An exposed β-strand edge poses a particular chemical problem: a binder has to satisfy a row of backbone hydrogen-bonding groups while accommodating the aromatic and charged side chains around them. Here that edge belonged to a ubiquitin-like domain-containing protein from Saccharomycetales, and its partner was a 65-residue minibinder. All the structures and binding effects that follow were computed, not measured at the bench.

The target sequence was: MSEQPKEPKPETEHINIKVTDSSTDVFFKIKKTTQLKKVMDAFCKRTGKDHSALRFLYDGERIRDTDTPASLDIGDNDVIEAHTEQIGGALIY

The binder started as: SRRREMEERLMRELDRELERMIEEEDDEIMFPFPVPKGASEAFRRRMLARMEEALKLKLARKANQ

A model of the two together, with the target as the first chain:
């Protein structure tokens, strides 16, 4: 019988995260210590969206600027959902 | 096919961005890469493998400094 020890990942090891909205998936490699504000800002920059117009959810819960993958127990290949705060209303004539 | 042509173009763009990212000092966020929803699972698998290889190269270069 062979035994292969498995070590926990160091906190500086990178994980894959997908941030998804209605049209686009944006893939990131980040550290578990990276503040998710940086991820949300990068998503907005790459997609041309305003962070104030979006909410980001992990497992149905709203992500705060100070959250990290470690604080939310986000795993490798997990998904963050970006939703618009205002959808369906026509505000322009 | 239009999907296959799009995925080939995305792969070339990805390779260019990964080469740039390997040279960057910051390793806290490794380059965000947008992919349209229509991309195939095979493309996503290839992309993620390339991103993993690029990260390993970047970290190996830093370890040799």
């Amino acid at each position: 019988m062979s035994e292969q020890p498995k070590e926990p990942k160091p906190e500086t090891e990178h994980i894959n995260i997908k941030v998804t909205d209605s049209s686009t998936d944006v893939f990131f490699k980040i550290k578990k210590t990276t503040q998710l504000k940086k991820v949300m800002d990068a998503f907005c920059k790459r997609t041309g969206k305003d962070h104030s117009a979006l909410r980001f959810l992990y497992d149905g819960e709203r992500i705060r600027d100070t959250d990290t993958p470690a604080s939310l127990d986000i795993g490798d290949n997990d998904v963050i959902e970006a939703h618009t705060e205002q959808i369906g209303g026509a505000l322009i004539y | 096919s239009r999907r296959r042509e799009m995925e080939e173009r995305l792969m070339r763009e990805l390779d260019r961005e990964l080469e740039r990212m390997i040279e960057e000092e910051d390793d806290e966020i490794m380059f965000p890469f947008p992919v349209p929803k229509g991309a195939s699972e095979a493309f996503r698998r290839r992309m993620l493998a390339r991103m993993e290889e690029a990260l390993k190269l970047k970290l190996a270069r830093k370890a040799n400094q």

In the starting model, a short binder strand paired with the target's edge, F33 with target F27 and V35 with target D25. In the loop before that strand, E28 formed a salt bridge with target K38, and in the loop after it, K37 reached target T20 through D25. The binder's second helix lay over target F27 and K29. This was our first working design.

We began with E28→K + F31→Y, which the model said weakened the interface. Reversing the charge at loop position 28 removed the salt bridge to target K38, although binder D26 picked one up. The tyrosine settled against target F28, A42 and R46, but binder F33 lost its backbone pairing with target F27. Either change could have been responsible.

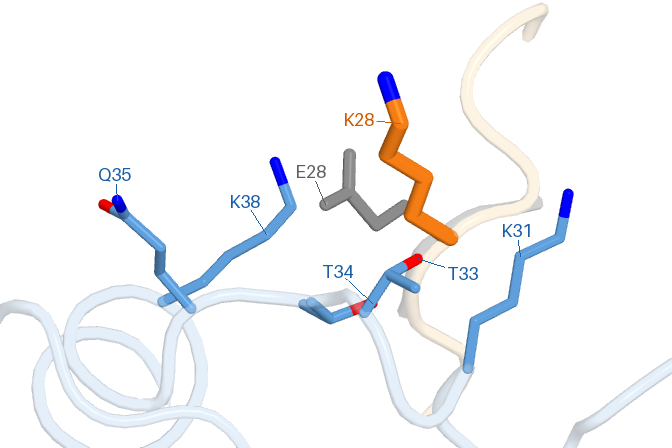
E28→K near target K31, T34 and K38, with the old side chain in gray, the new one in orange and target residues in blue. Throughout, dashed lines are the polar contacts of just the one model drawn; a bond that most other predictions lack is treated as absent in the text.

So, E28→D versus the working design: they were predicted to bind about the same. Aspartate kept the salt bridge to target K38 and the backbone hydrogen bond to target T34, and added bonds to target K31. A shorter acid apparently served, but its extra contacts brought no clear advantage, and the glutamate stayed.

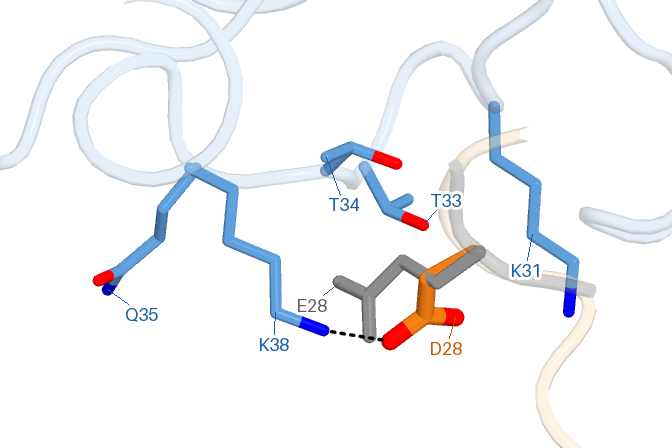
E28→D beside target K31, T34 and K38.

With E28→Q + P34→V + K37→I + M47→L in place, the target was predicted to be engaged less well. Glutamine offered target K38 only a hydrogen bond, and isoleucine traded the lysine's whole polar network for a contact with target S23. Valine added target V26, while leucine still covered target F27. The lost charge pairs were a plausible cause, though neither was isolated here.

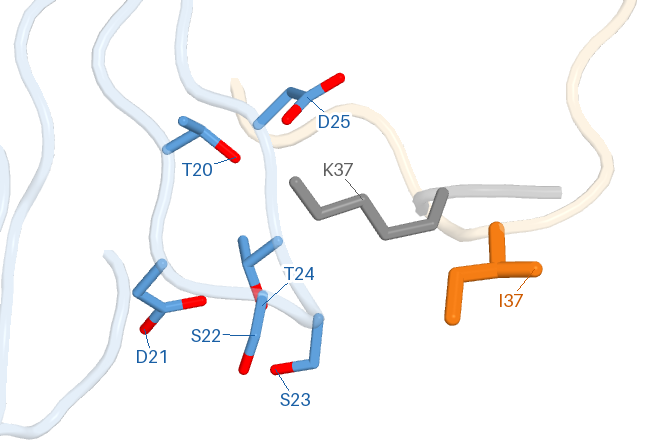
K37→I alongside target residues T20 through D25.

With E28→L + R44→P, the binder was expected to bind far less tightly. The model could not place it reliably, so there were no contacts to interpret. Leucine cannot form a salt bridge, and proline may have distorted the second helix, but both explanations were conjecture.

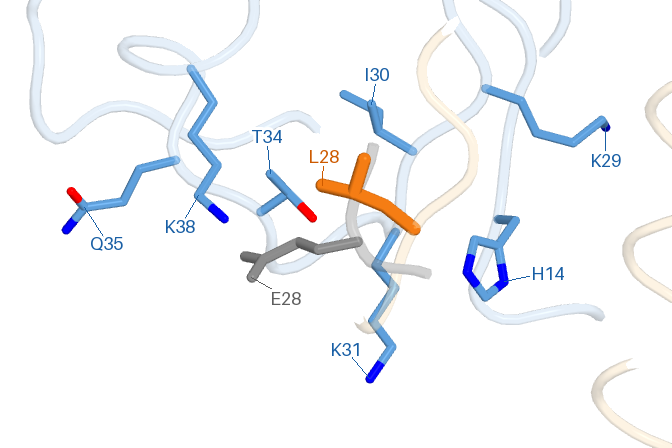
E28→L with target K31, T34 and K38.

Carrying V35→I + K37→M + M47→F + E52→D, the binder underperformed the working design in the prediction. Isoleucine preserved the strand pairing, and aspartate kept the salt bridge to target K29. Methionine, however, retained only a contact with target S23, and the phenylalanine on the second helix lost touch with target F27. Those two seemed the likelier liabilities.

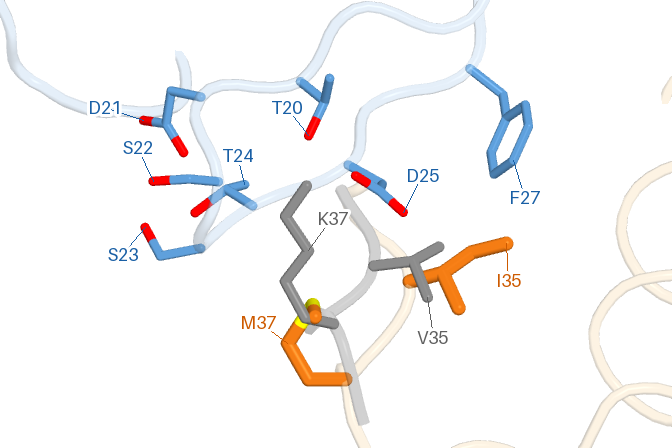
K37→M and V35→I with target T20 through D25 and F27.

Next came I22→V + P32→S, and the model said it greatly strengthened the interface. Position 22, in the first helix, made no lasting target contact before or after. In the strand, serine stayed against target F28 and hydrogen-bonded to target R46 through both backbone and side chain. Binder F31 now paired with the backbone of target K29, and binder E17 formed a salt bridge with target R46. Proline lacks an amide hydrogen and restricts the backbone, so replacing it plausibly let the strand pair better, though the changes were never separated. Both entered the working design.

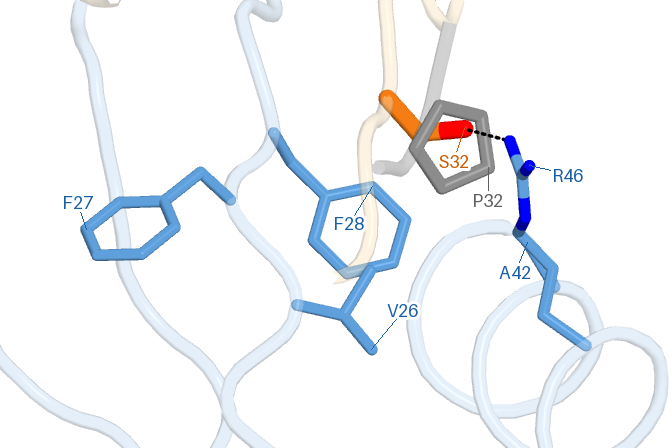
P32→S among target F28, A42 and R46.

Then V35→N + L48→Q versus that new working design: the variant was predicted to bind far more weakly. V35 had rested on target F27, and L48, in the second helix, on target N16. No dependable bound structure emerged. Polar amides may have been poor substitutes for hydrocarbon at these packed positions.

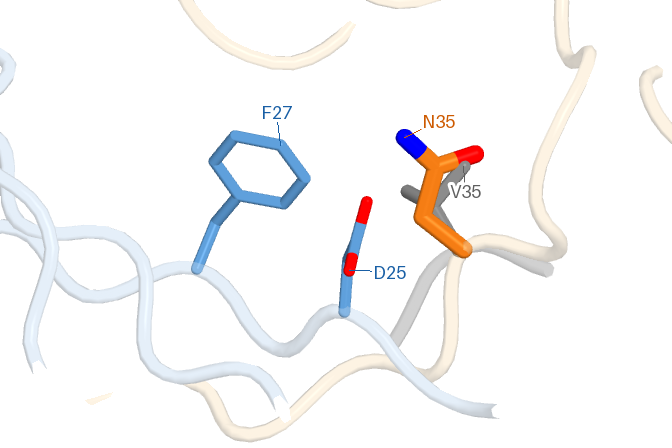
V35→N with target D25 and F27.

With I29→P + M30→V + F33→Y + A49→E, modelled engagement of the target was far worse. Proline gave up the loop's packing against target F28, I30 and K38. Valine took over part of that surface, but position 30 lost its backbone pairing with target K29. Tyrosine kept its strand pairing, and position 49 remained out of contact, which pointed tentatively to a disrupted loop.

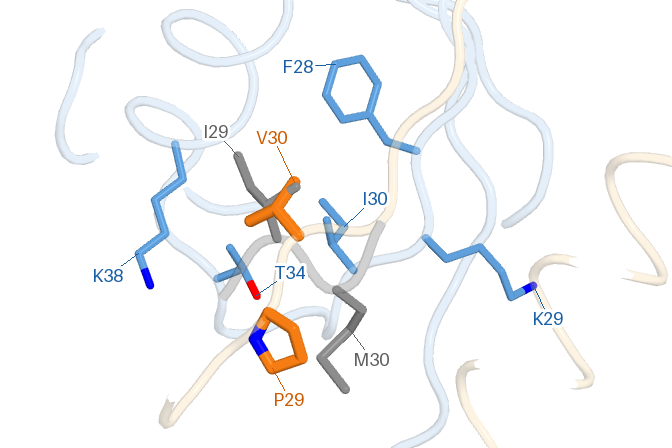
M30→V and I29→P near target F28, K29, I30 and K38, with the old binder laid onto the new pose.

With E17→D + V35→H, the binder was expected to hold on much less tightly. Yet aspartate kept the salt bridge to target R46, and histidine kept both the pairing with target D25 and the contact with target F27, even adding a hydrogen bond. Binder M30 did lose packing on target H14 and K29, but the contacts did not readily explain so large a drop.

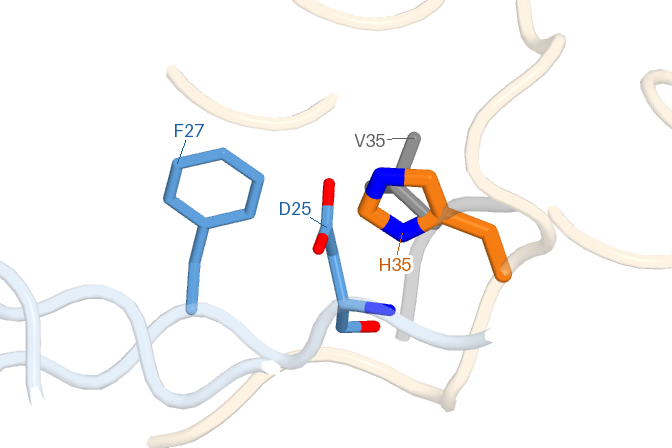
V35→H beside target D25 and F27.

With E28→P + F33→H + R44→I + E52→D in place, the binder was predicted to fall short of the working design. Proline lost the hydrogen bonds to target T34, histidine lost the backbone pairing with target F27, and aspartate touched target K29 without a salt bridge. Isoleucine still lay on target F27. With losses in loop, strand and helix, no single change could be blamed.

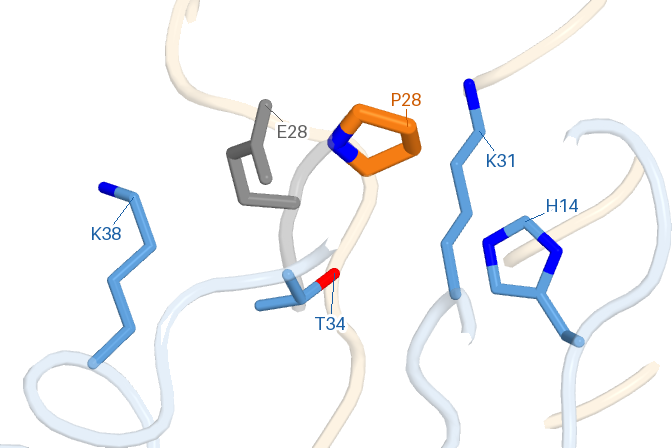
E28→P with target H14, K31, T34 and K38.

K37→L, on its own, weakened the interface according to the model. The lysine had hydrogen-bonded to target T20 and the backbone of target D21, and formed a salt bridge with target D25. Leucine lay against target S22, S23 and D25 but made none of those bonds. Consistent with the earlier isoleucine and methionine variants, this polar corner seemed to need the ammonium group.

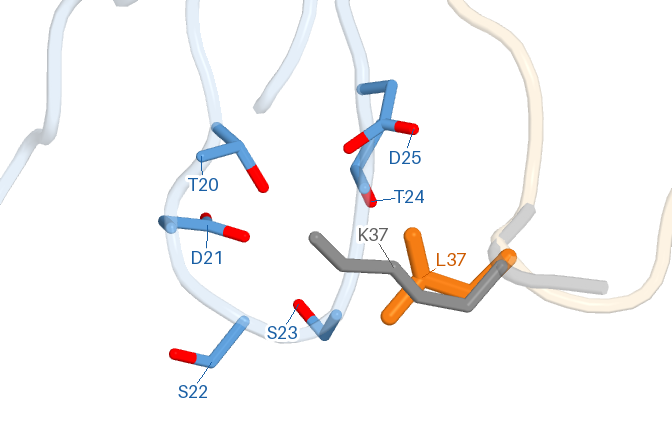
K37→L against target residues T20 through D25.

So, E17→Q + F31→I + K37→E + L48→T versus the working design: computed binding was far weaker. Glutamine lost the salt bridge to target R46, and threonine left target N16. Glutamate at 37 found no stable partner, probably repelled by the target's acidic D21 and D25. Only the isoleucine preserved its predecessor's contacts, with target K29.

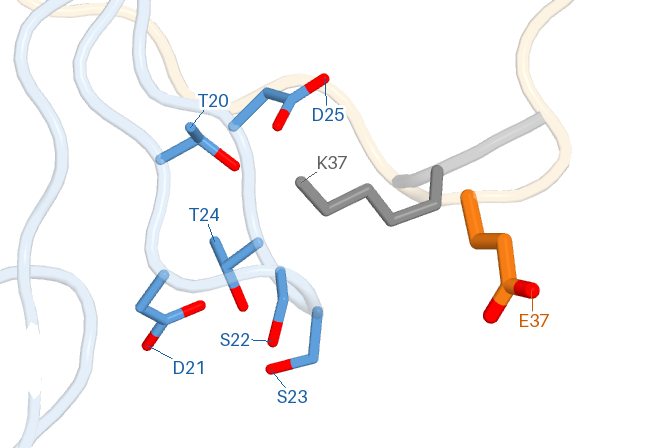
K37→E with target T20, D21, S23 and D25.

With E52→Q in place, the target was engaged far less well in the model. Glutamine is nearly the size of glutamate but carries no charge, and the salt bridge from the second helix to target K29 dwindled to a glancing contact. Little else shifted, so that charge pair appeared to be an important anchor.

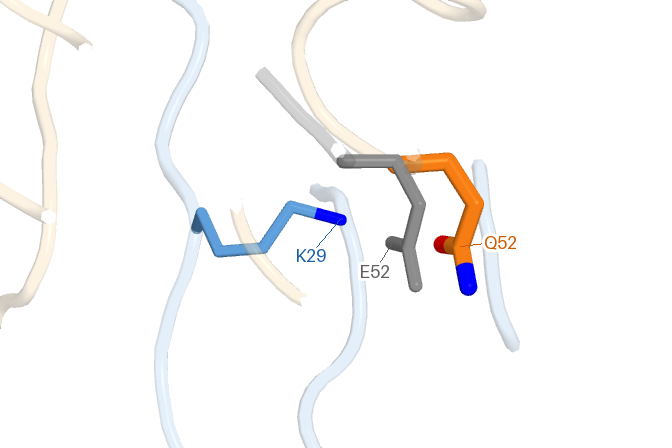
E52→Q opposite target K29.

With M30→F, the binder was expected to bind more tightly. The loop methionine had lain against target H14 and K29, pairing with the latter's backbone. Phenylalanine instead occupied a largely hydrophobic groove between the target's strand and helix, lined by F28, I30, T34, K38, V39 and A42. Binder I29 shifted to target H14, and binder E28 regained its salt bridge with target K38. The broad ring probably filled that groove well, and F30 joined the working design.

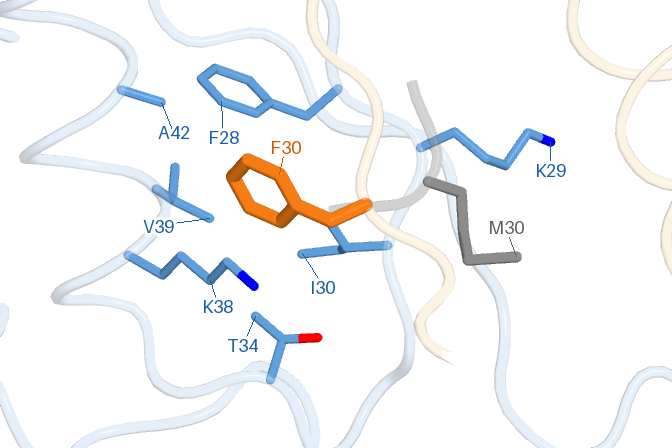
M30→F among target F28, I30, T34, K38, V39 and A42.

With R20→A + L55→F, the binder was predicted to underperform the updated working design by a wide margin. Position 20, in the first helix, had no persistent target contact either way, and phenylalanine touched target H14 and K29 as leucine had. Along the second helix, however, R44 lost its packing on target F27 and M51 on target K29, while the loop's salt bridge to target K38 also went. The bulkier ring may have displaced the helix, or the arginine may have supported the fold.

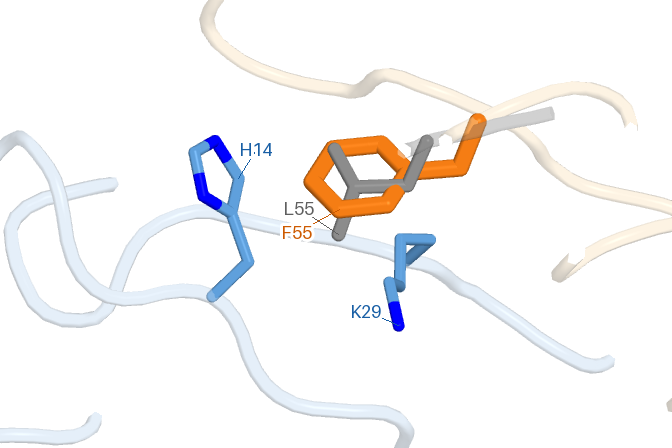
L55→F next to target H14 and K29.

The model said E13→R + M21→F + R44→M + E52→D strengthened the interface. Positions 13 and 21, in the first helix, made no sustained target contact. Methionine at 44 stayed on target F27 while giving up a salt bridge to target D25. Aspartate kept the charge pair with target K29 and added a hydrogen bond to target N16, and binder M51 reached target F28. Because E52→D had also appeared in two losing variants, it could not take the credit alone. All four changes were carried forward.

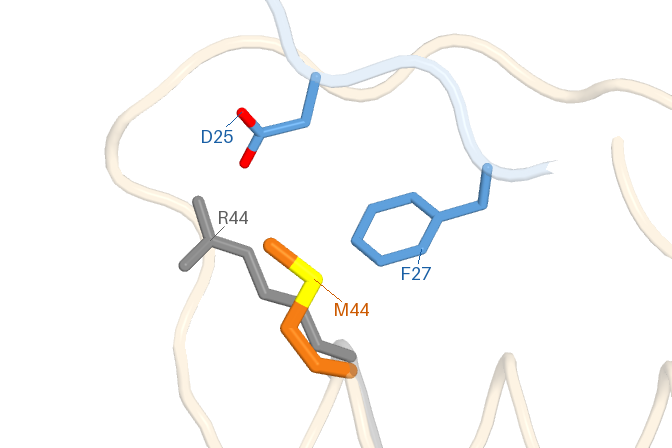
R44→M with target D25 and F27.

And I29→V versus that working design: predicted binding was about the same. The smaller loop residue kept target H14 and K31 and also touched target K29 and I30. Either branched side chain apparently fitted, and the isoleucine stayed.

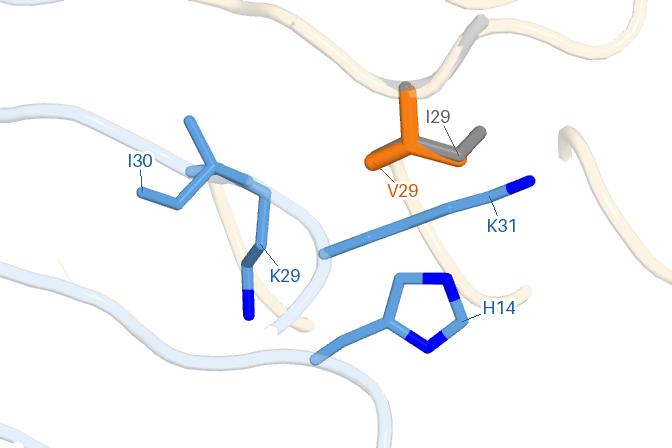
I29→V beside target H14, K29, I30 and K31.

The best design overall therefore carried E13→R + M21→F + I22→V + M30→F + P32→S + R44→M + E52→D. Its interface was modelled with confidence, and it was predicted to bind far better than the starting design.

Its sequence was: SRRREMEERLMRRLDRELERFVEEEDDEIFFSFPVPKGASEAFMRRMLARMDEALKLKLARKANQ

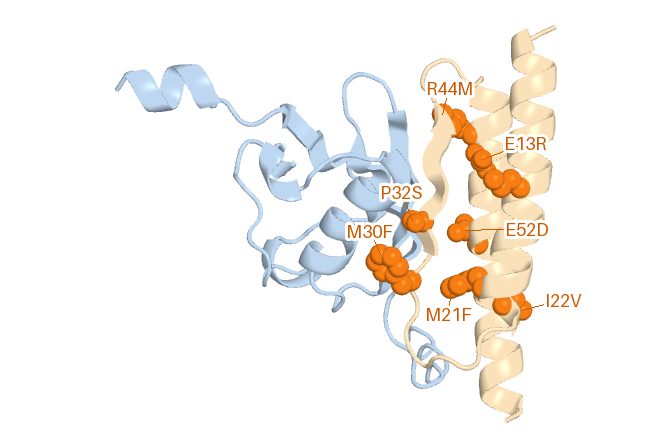
The whole final complex, with the target in pale blue, the binder in pale orange and side chains that differ from the start as orange spheres.

What, then, did this target want? The predictions favored a binder strand whose positions 31, 33 and 35 paired with target K29, F27 and D25, with serine at 32 hydrogen-bonding to target R46. They favored phenylalanine at binder position 30 in the groove between the target's strand and helix. The best design also covered target F27 with nonpolar V35, M44 and M47, and set L55 against target H14 and K29.

Around that core, the predictions favored complementary charges. The clearest cases, each supported by a single change, were binder lysine 37 facing target D25 and an acid at 52 facing target K29. Acids at 28 and 17, facing target K38 and R46, had more circumstantial support. Removing the charge at 37 or 52 was thus the clearest thing to avoid. Polar residues at 35, prolines at 28, 29 or 44, and a bulky ring at 55 also accompanied weaker predicted binding, though always alongside other changes.